User: How does an antibody grip a surface where acidic and basic side chains lie among exposed aromatic rings? The target is a bacterial DUF2960 domain-containing protein.

Target sequence: MARQVTYTFKGETKTIAFSYAKHHDLYEAVAEAEGIDLTKFLAMEQQIAMTSRKGAKAEKDYRKVEFARFGFSNIHFVRDEEPEA

Starting Fv, heavy and light variable domains: VH: EVTLKESGPALVKPTQTLTLTCTFSGFSLSTKGEGVGWIRQPPGKALEWLANIRSDDLKYYNPSLKNRLTISKDTSKNQVVLTMTNMDPVDTATYYCARERSSFFNVWGQGTMVTVSS VL: DIQMTQSPSSLSASVGDRVTITCLASEDIYEILAWYQQKPGKAPKLLIYAADKLQSGVPSRFSGSGSGTDYTLTISSLQPEDFATYYCQQGEDRPWTFGGGTKVEIK

A model of the two together, with the target as the first chain:
Amino acid sequence: MARQVTYTFKGETKTIAFSYAKHHDLYEAVAEAEGIDLTKFLAMEQQIAMTSRKGAKAEKDYRKVEFARFGFSNIHFVRDEEPEA
Amino acid sequence: EVTLKESGPALVKPTQTLTLTCTFSGFSLSTKGEGVGWIRQPPGKALEWLANIRSDDLKYYNPSLKNRLTISKDTSKNQVVLTMTNMDPVDTATYYCARERSSFFNVWGQGTMVTVSS
Amino acid sequence: DIQMTQSPSSLSASVGDRVTITCLASEDIYEILAWYQQKPGKAPKLLIYAADKLQSGVPSRFSGSGSGTDYTLTISSLQPEDFATYYCQQGEDRPWTFGGGTKVEIK
């Protein structure tokens, strides 16, 4: 069962199929689609998650900042079974 | 075909360490995209996500509990282990393990009730 | 943390009724939302994932809708086996959080 993800990368809006069998989340899906190696990103995200204070959003902020630095914006699922209003 | 089962003690004293084992079948944590998570539910209350571990061995913890939780896997045994330190009566709950795909839990174990009491 | 406010907390309904349960996220979750059914003494069961996708083996009388912060689970014609507690869950941001639940009871 596929769902579509839409995103903007370096100014170009794209749509890809998302496979629940292949990807842990939509962020890893779009990074793979653009050929971006997440090894260093994931290592730093883990380090931040382990060192962040209770209730802090440091991991989310890091993901948002780094994906913007890669060139991404507006990453979200597209509703593909219902017409848009 | 996909099943998970929790095992561990039903009764734990305050300050003790809880160790829970999730044994599963029908999938492998060697397969890309697979994950296992732990969720608890105090009697009569809502569900609370605790932790998950991915096939690539990345681990994530609920920040409110991260200094008390450790998650690990043994892929050859199809097992995931959760350890929770310094147990308190407020930690009394049913503990579930579940197969995680893309942040959703598509198959759950039956749960194991853990009571923390002196 | 993303808070999930679920309403109503309980409702009474008859077999055959149309039931609607809502879930409000404190911020945009980009349709990364699941619905679970839980019967007394049993584990939750996934009904809906990705806001509107029906899990395999779930009856078609269950449907999900919504986007952004506002999401709805609908049971088009309530059956005896549908009396249970229902939970929503967001998977956009850790910690992944659940709604407080909606108990559907026999009228």
């Amino acid at each position: 069962m596929a769902r579509q993800v839409t995103y903007t990368f370096k100014g170009e809006t794209k749509t890809i199929a998302f496979s629940y069998a292949k990807h842990h989340d939509l962020y890893e899906a779009v990074a793979e689609a653009e050929g971006i190696d997440l090894t260093k990103f994931l290592a730093m995200e883990q380090q931040i998650a382990m060192t962040s204070r209770k209730g802090a959003k440091a991991e989310k902020d890091y993901r948002k900042v780094e994906f913007a630095r890669f060139g991404f914006s507006n990453i979200h699922f597209v509703r593909d079974e219902e017409p848009e209003a | 075909e996909v099943t998970l089962k929790e095992s561990g003690p039903a009764l734990v004293k305050p300050t003790q360490t809880l160790t829970l084992t999730c044994t599963f079948s029908g999938f492998s944590l060697s397969t890309k995209g697979e994950g296992v998570g732990w969720i608890r539910q105090p009697p009569g209350k809502a569900l609370e996500w605790l932790a998950n571990i991915r096939s690539d061995d990345l681990k994530y913890y609920n920040p409110s509990l991260k200094n008390r939780l450790t998650i690990s896997k043994d892929t050859s045994k199809n097992q995931v282990v959760l350890t929770m330190t310094n147990m308190d009566p407020v930690d009394t709950a049913t503990y579930y393990c579940a197969r995680e795909r893309s942040s959703f839990f598509n198959v759950w174990g039956q749960g194991t009730m853990v009571t923390v009491s002196s | 943390d993303i808070q999930m406010t679920q309403s109503p907390s309980s409702l009474s309904a008859s077999v055959g009724d149309r039931v609607t349960i809502t879930c409000l996220a404190s911020e945009d979750i980009y349709e990364i939302l699941a619905w679970y059914q839980q019967k007394p003494g049993k584990a939750p069961k996934l009904l809906i994932y990705a806001a509107d996708k029906l899990q395999s083996g779930v009856p078609s009388r269950f449907s999900g809708s919504g986007s952004g912060t506002d999401y709805t689970l609908t049971i088009s014609s309530l059956q005896p086996e549908d009396f249970a507690t229902y939970y929503c869950q967001q998977g956009e941001d850790r910690p992944w959080t659940f709604g407080g639940g909606t108990k559907v009871e026999i009228k």

Reply: It has to pair charges locally while covering the nonpolar patches between them. Every structure and binding verdict here comes from computation, not experiment. H: and L: mark the antibody's heavy and light chains, target residues have no prefix, and numbering is sequential along each chain.

User: What do H:R54->I and H:Y60->T, both in CDR-H2, do?

Reply: Predicted binding is much weaker. In the starting design, H:R54 lies against H24 and forms a salt bridge with E28, while H:Y60 hydrogen-bonds to E45 and touches E59. The shorter replacements may lose these interactions, but the variant has no reliable pose. The start remains the current lead.

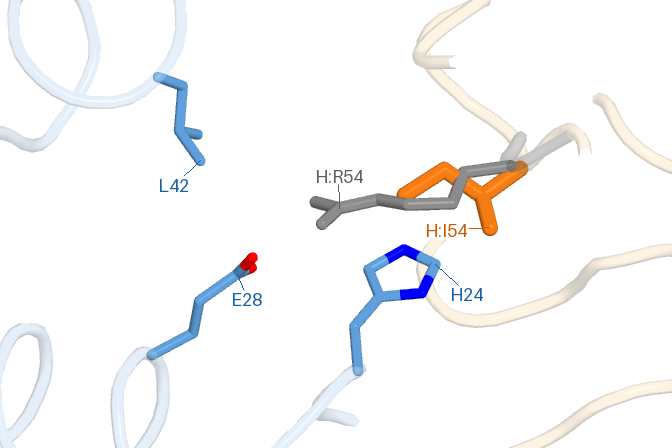
H:R54->I overlaid on the earlier pose, with the old side chain gray, the new one orange, and target residues H24, E28 and L42 blue. Throughout, dashed lines are the polar contacts of just the one model drawn; the text goes by what most predictions agree on, which may be fewer bonds.

User: What about H:K32->R in CDR-H1 with L:Y30->D in CDR-L1?

Reply: Computed binding goes up. H:R32 keeps the lysine's salt bridge to E32 and also reaches K22. Where L:Y30 rests on H76, the aspartate hydrogen-bonds to the F77 backbone and pairs with R79, a plausible match of acid to base. Either mutation could be responsible, and both carry forward.

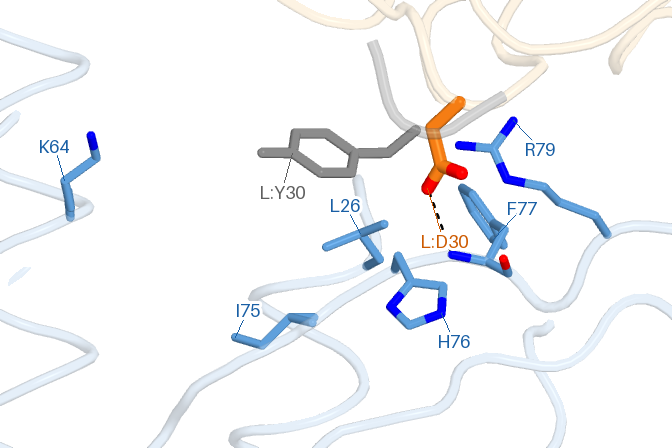
L:Y30->D near target residues H76, F77 and R79.

User: And H:Y60->T with L:K53->A in CDR-L2?

Reply: The calculation strongly disfavors the pair. In the current lead, H:Y60 contacts Q46 and L:K53 contacts Y20. Trimming both may remove useful packing, though the model cannot place this variant with confidence. Neither is kept.

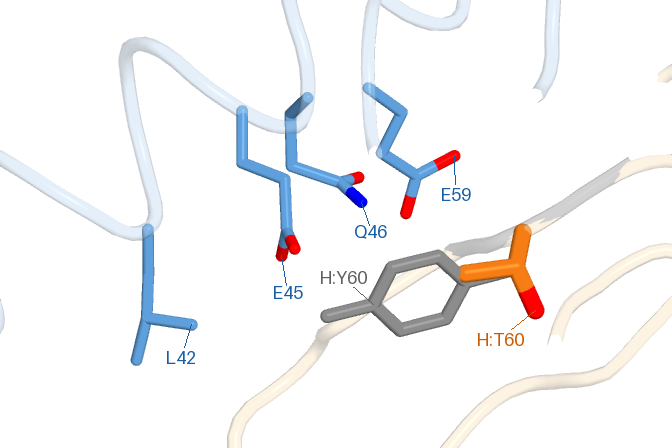
H:Y60->T overlaid on the earlier pose, near target residues L42, E45, Q46 and E59.

User: How do H:S103->Y in CDR-H3 and L:D93->Y in CDR-L3 fare?

Reply: The variant is predicted to bind far worse and is dropped. H:S103 only grazes H24, but L:D93 forms salt bridges with K60 and R63. Lost charge or added bulk could be the cause, with no dependable structure to decide between them.

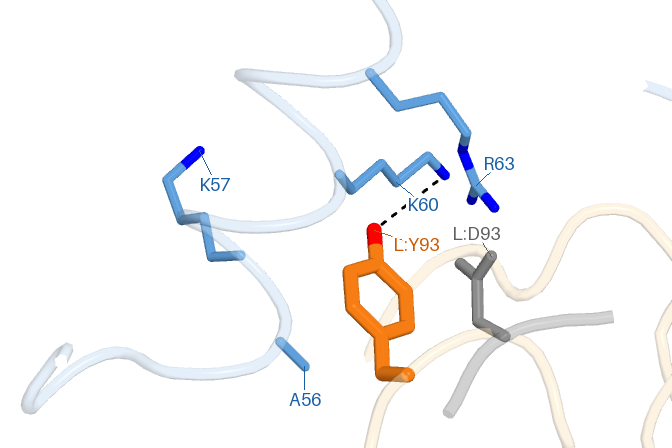
L:D93->Y near target residues A56, K57, K60 and R63.

User: What happens with H:R54->T and, in CDR-L1, L:I32->F?

Reply: Computed binding falls sharply, so the current lead stands. Threonine cannot reproduce the salt bridge from H:R54 to E28 and may miss its hydrogen bond to H24. Phenylalanine adds bulk where L:I32 meets F77. The new contacts are too uncertain to describe.

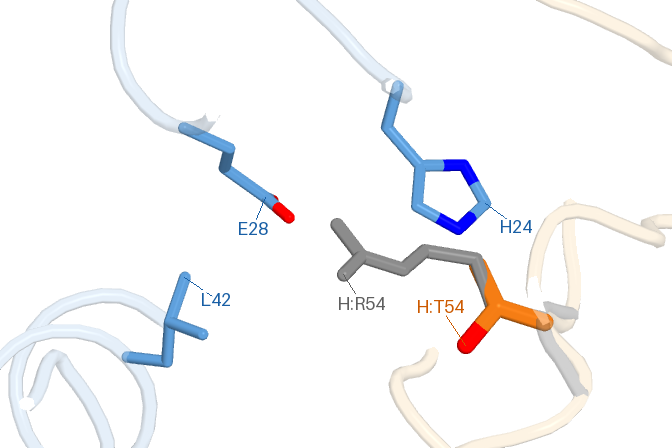
H:R54->T overlaid on the earlier pose, near target residues H24, E28 and L42.

User: And H:E100->K alone, in CDR-H3?

Reply: Predicted binding is stronger, and the mutation joins the current lead. The glutamate hardly reaches H24, whereas the lysine hydrogen-bonds to it. Nearby, H:S102 trades hydrogen bonds to the Y20 and H23 backbones for one to the H24 backbone. The gain belongs to this mutation, perhaps through its reach, its charge or a resettling of the loop.

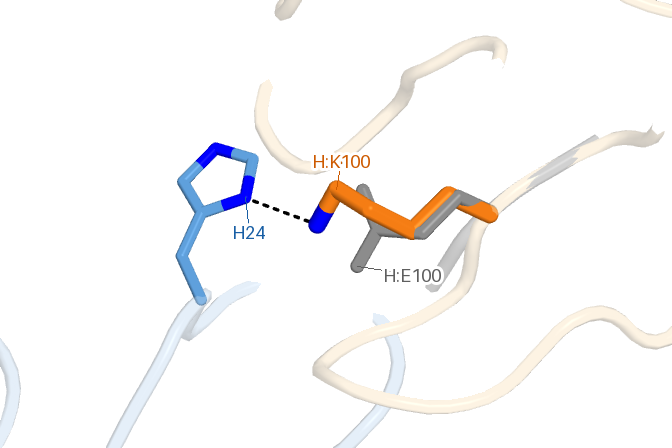
H:E100->K beside target residue H24.

User: What comes of H:R32->Y with H:R54->D?

Reply: By the model, this variant is far less likely to bind, and it is discarded. The arginines pair with E32 and E28, respectively. No trustworthy pose emerges, but removing both positive charges and putting an acid near E28 probably suits this acidic stretch of helix poorly.

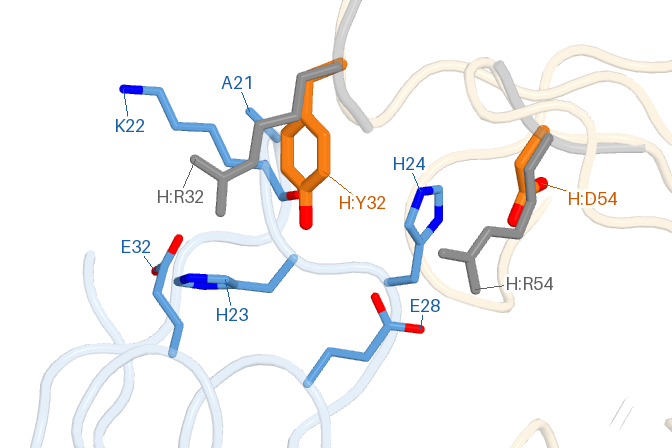
H:R32->Y and H:R54->D overlaid on the earlier pose, near target residues K22, H24, E28 and E32.

User: How about H:R54->K with the framework mutation L:Y49->F?

Reply: Predicted binding is much weaker, and neither is kept. Lysine retains the charge but lacks the flat guanidinium group that arginine offers H24 and E28. Phenylalanine retains the ring of L:Y49, which touches Y20, but lacks its hydroxyl. Without a credible pose, this trial cannot say which loss matters.

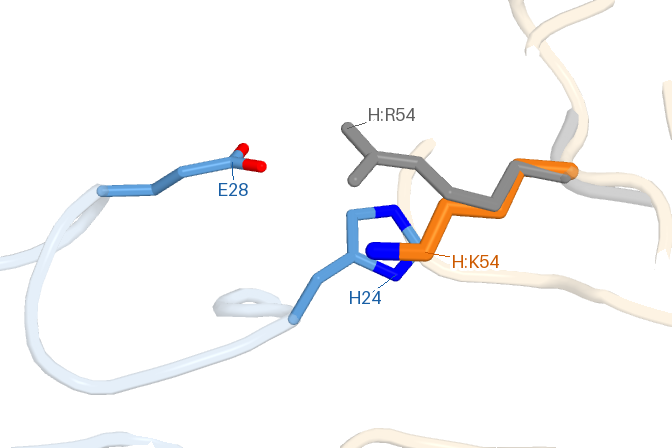
H:R54->K overlaid on the earlier pose, near target residues H24 and E28.

User: And H:Y60->L with H:R101->K in CDR-H3?

Reply: Computed binding drops steeply, leaving the current lead in place. H:Y60 hydrogen-bonds to E45, while leucine finds no lasting contact. H:K101 keeps the arginine's contact with A21 and adds a hydrogen bond to its backbone, but H:R32 loses its bond to the K22 backbone. Removing the tyrosine is a plausible cause, though it is not isolated.

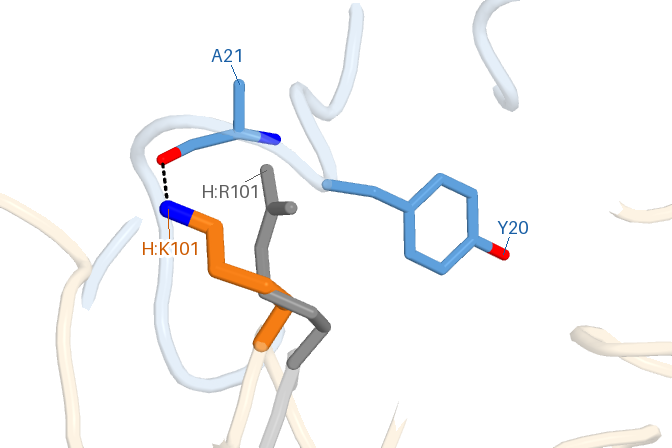
H:R101->K beside target residues Y20 and A21.

User: What do L:I32->H and L:D93->L do?

Reply: Predicted binding is about the same, so they are not adopted. Histidine touches F77 more lightly than isoleucine does. Leucine gives up the aspartate's salt bridge to K60 but lies against both A56 and K60. The new packing may offset the losses, although several contacts shift elsewhere too.

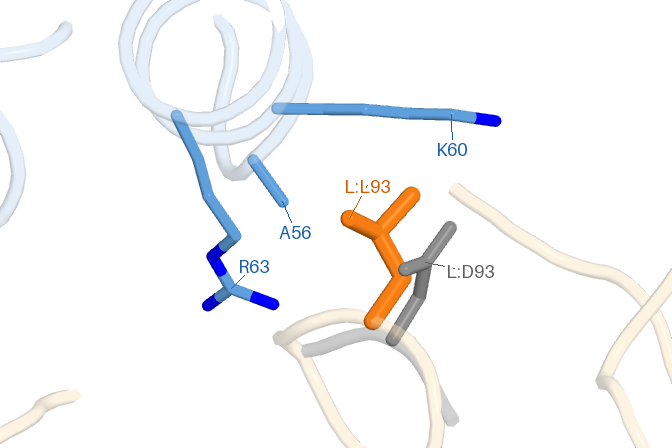
L:D93->L near target residues A56, K60 and R63.

User: What about H:R101->Q and H:F104->L, both in CDR-H3?

Reply: The calculation favors them, and both enter the current lead. Glutamine only brushes Y20 and A21, where arginine rests on A21, and leucine takes over the phenylalanine's contact with Y20. H:S102 gains packing with F18 and L:A50 with R3, while H:Y60 and H:K100 lose their hydrogen bonds to E45 and H24. These mixed changes do not clearly explain the gain.

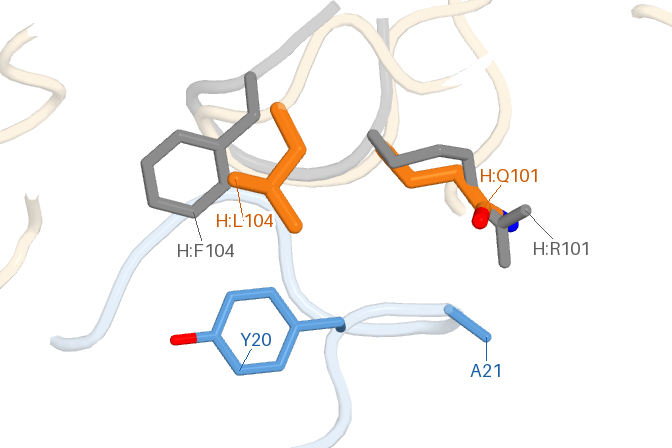
H:R101->Q and H:F104->L beside target residues Y20 and A21.

User: And H:R32->K with H:K100->H?

Reply: The variant is predicted to bind worse and is set aside. The salt bridge to E32 survives, and neither H:K100 nor H:H100 holds a steady target contact. H:S102 shifts its packing from F18 to H24, but the contacts offer no clear cause.

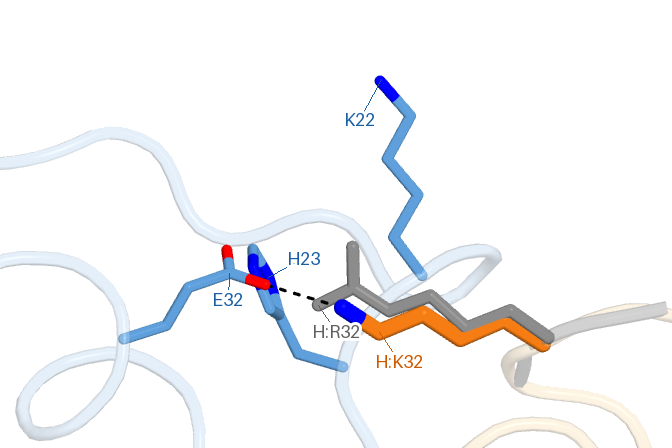
H:R32->K near target residues K22, H23 and E32.

User: How does L:I32->H fare with L:D93->W?

Reply: This variant is more likely to bind, by the model, and becomes the current lead. Tryptophan gives up the K60 salt bridge but spreads across A56, E59, K60 and R63, hydrogen-bonding to the A56 backbone. Long charged side chains have nonpolar stems, which may give its ring a platform. L:H32 keeps the F77 contact and adds L26, so it may contribute too.

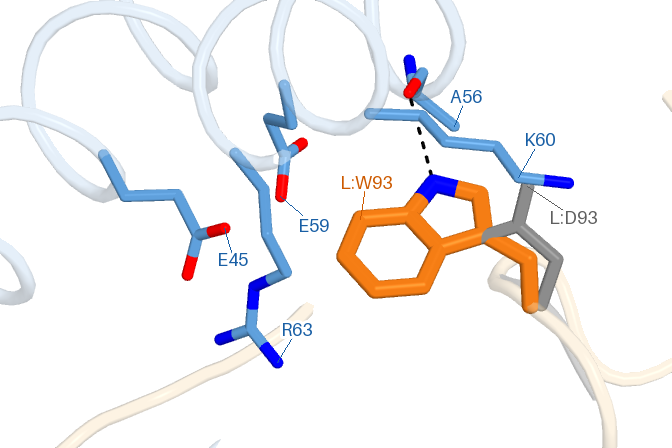
L:D93->W near target residues A56, E59, K60 and R63.

User: What follows from H:R54->T with L:W93->P?

Reply: Computed binding goes far down, and both are rejected. Threonine still touches H24 but loses the hydrogen bond and the E28 salt bridge, and H:D56 now sits near the like-charged E28. Of the tryptophan's partners, proline keeps only K60. Both patches probably suffer.

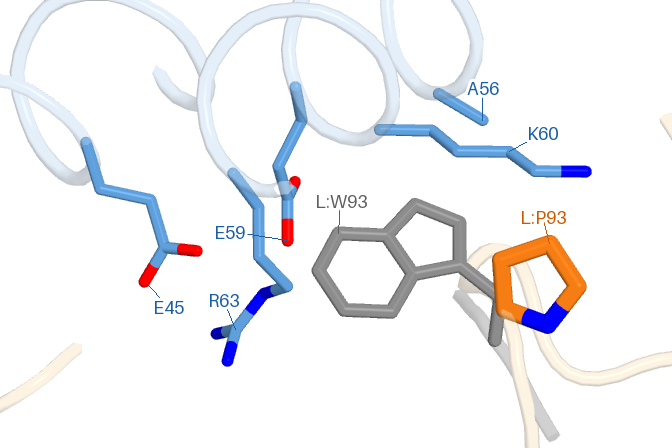
L:W93->P near target residues A56, E59, K60 and R63.

User: And H:L104->F by itself?

Reply: Predicted binding is weaker, so leucine stays. It nestles against M1 and Y20, whereas phenylalanine only skims Y20. The branched side chain seems to fit better than the ring, which suggests that it contributes to the earlier gain alongside H:R101->Q.

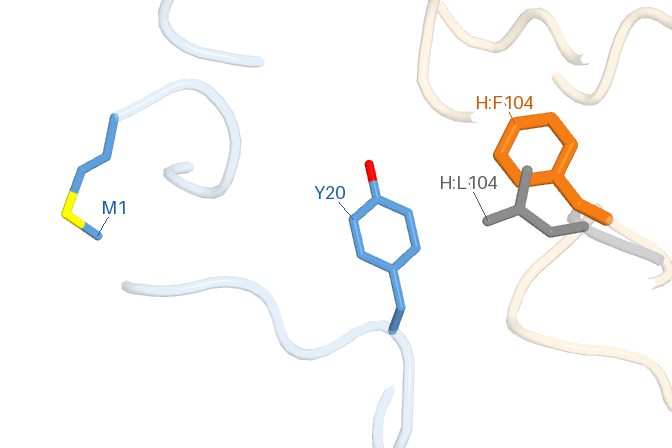
H:L104->F beside target residues M1 and Y20.

User: What about H:R54->Y with L:W93->Y?

Reply: The pair is heavily disfavored by the calculation and is not kept. Tyrosine has no positive charge for E28, and its smaller ring may not cover the helix from A56 to R63 as tryptophan does. Both points are inferences, since the variant's placement is unresolved.

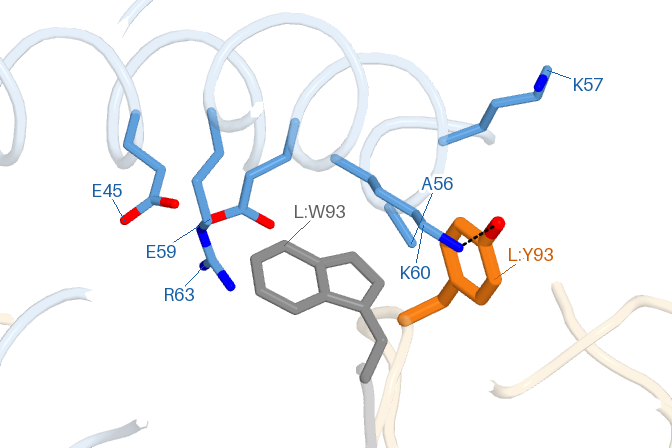
L:W93->Y near target residues A56, E59, K60 and R63.

User: And H:S103->Y with L:Y49->V?

Reply: Computed binding is essentially unchanged, and the current lead stays. Valine loses the contacts of L:Y49 with M1 and Y20, while H:Y103 settles against Y20 instead of grazing H24 as serine does. One ring may compensate for the other.

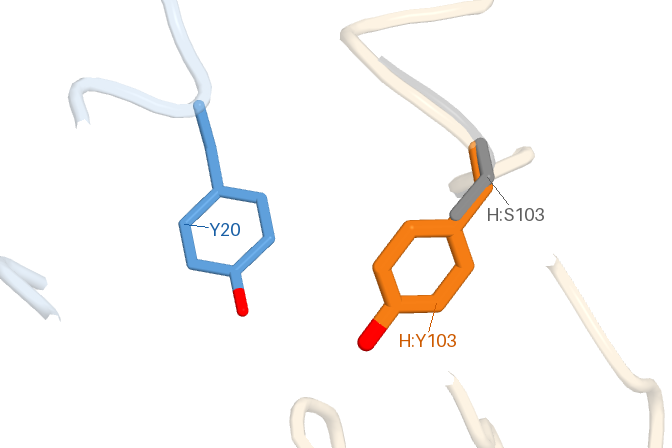
H:S103->Y beside target residue Y20.

User: Which design comes out best overall?

Reply: The one carrying H:K32->R, H:E100->K, H:R101->Q, H:F104->L, L:Y30->D, L:I32->H and L:D93->W. It is predicted to bind far better than the start, with a confidently modelled interface.

Its sequence: VH: EVTLKESGPALVKPTQTLTLTCTFSGFSLSTRGEGVGWIRQPPGKALEWLANIRSDDLKYYNPSLKNRLTISKDTSKNQVVLTMTNMDPVDTATYYCARKQSSLFNVWGQGTMVTVSS VL: DIQMTQSPSSLSASVGDRVTITCLASEDIDEHLAWYQQKPGKAPKLLIYAADKLQSGVPSRFSGSGSGTDYTLTISSLQPEDFATYYCQQGEWRPWTFGGGTKVEIK

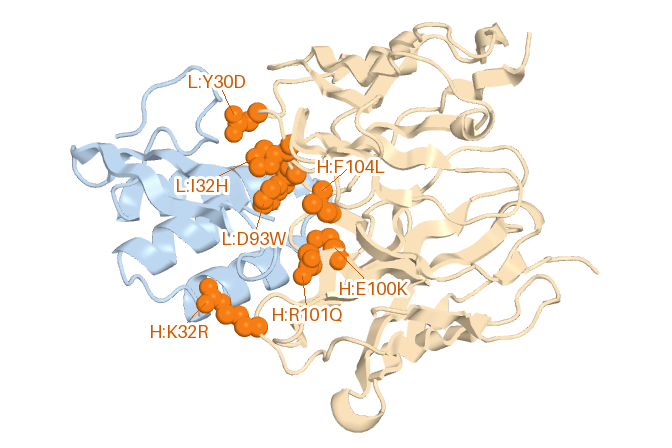
The whole final complex, with the target pale blue, the binder pale orange and side chains that differ from the start as orange spheres.

User: So what does this target want from a binder?

Reply: The predictions favor charges matched patch by patch. H:R32 and H:R54 face E32 and E28, and L:R94 faces E45 and E59. Among the acids, L:E27 and L:E92 meet K60, L:E31 meets R3 and R79, and L:D30 bonds to the F77 backbone. They also favor well-fitted packing: a broad ring at L:W93 across the A56 to R63 helix, leucine over phenylalanine at H:L104 against M1 and Y20, and the small H:S102 beside F18 and Y20. Lysine is preferred to glutamate at H:K100, although its hydrogen bond does not persist.

The predictions argue most consistently against replacing H:R54, even with lysine. Variants that replace H:Y60, or put tyrosine or proline at light-chain position 93, also have much weaker computed binding. Each of those trials includes a second mutation, so these cautions rest on recurring patterns rather than isolated effects.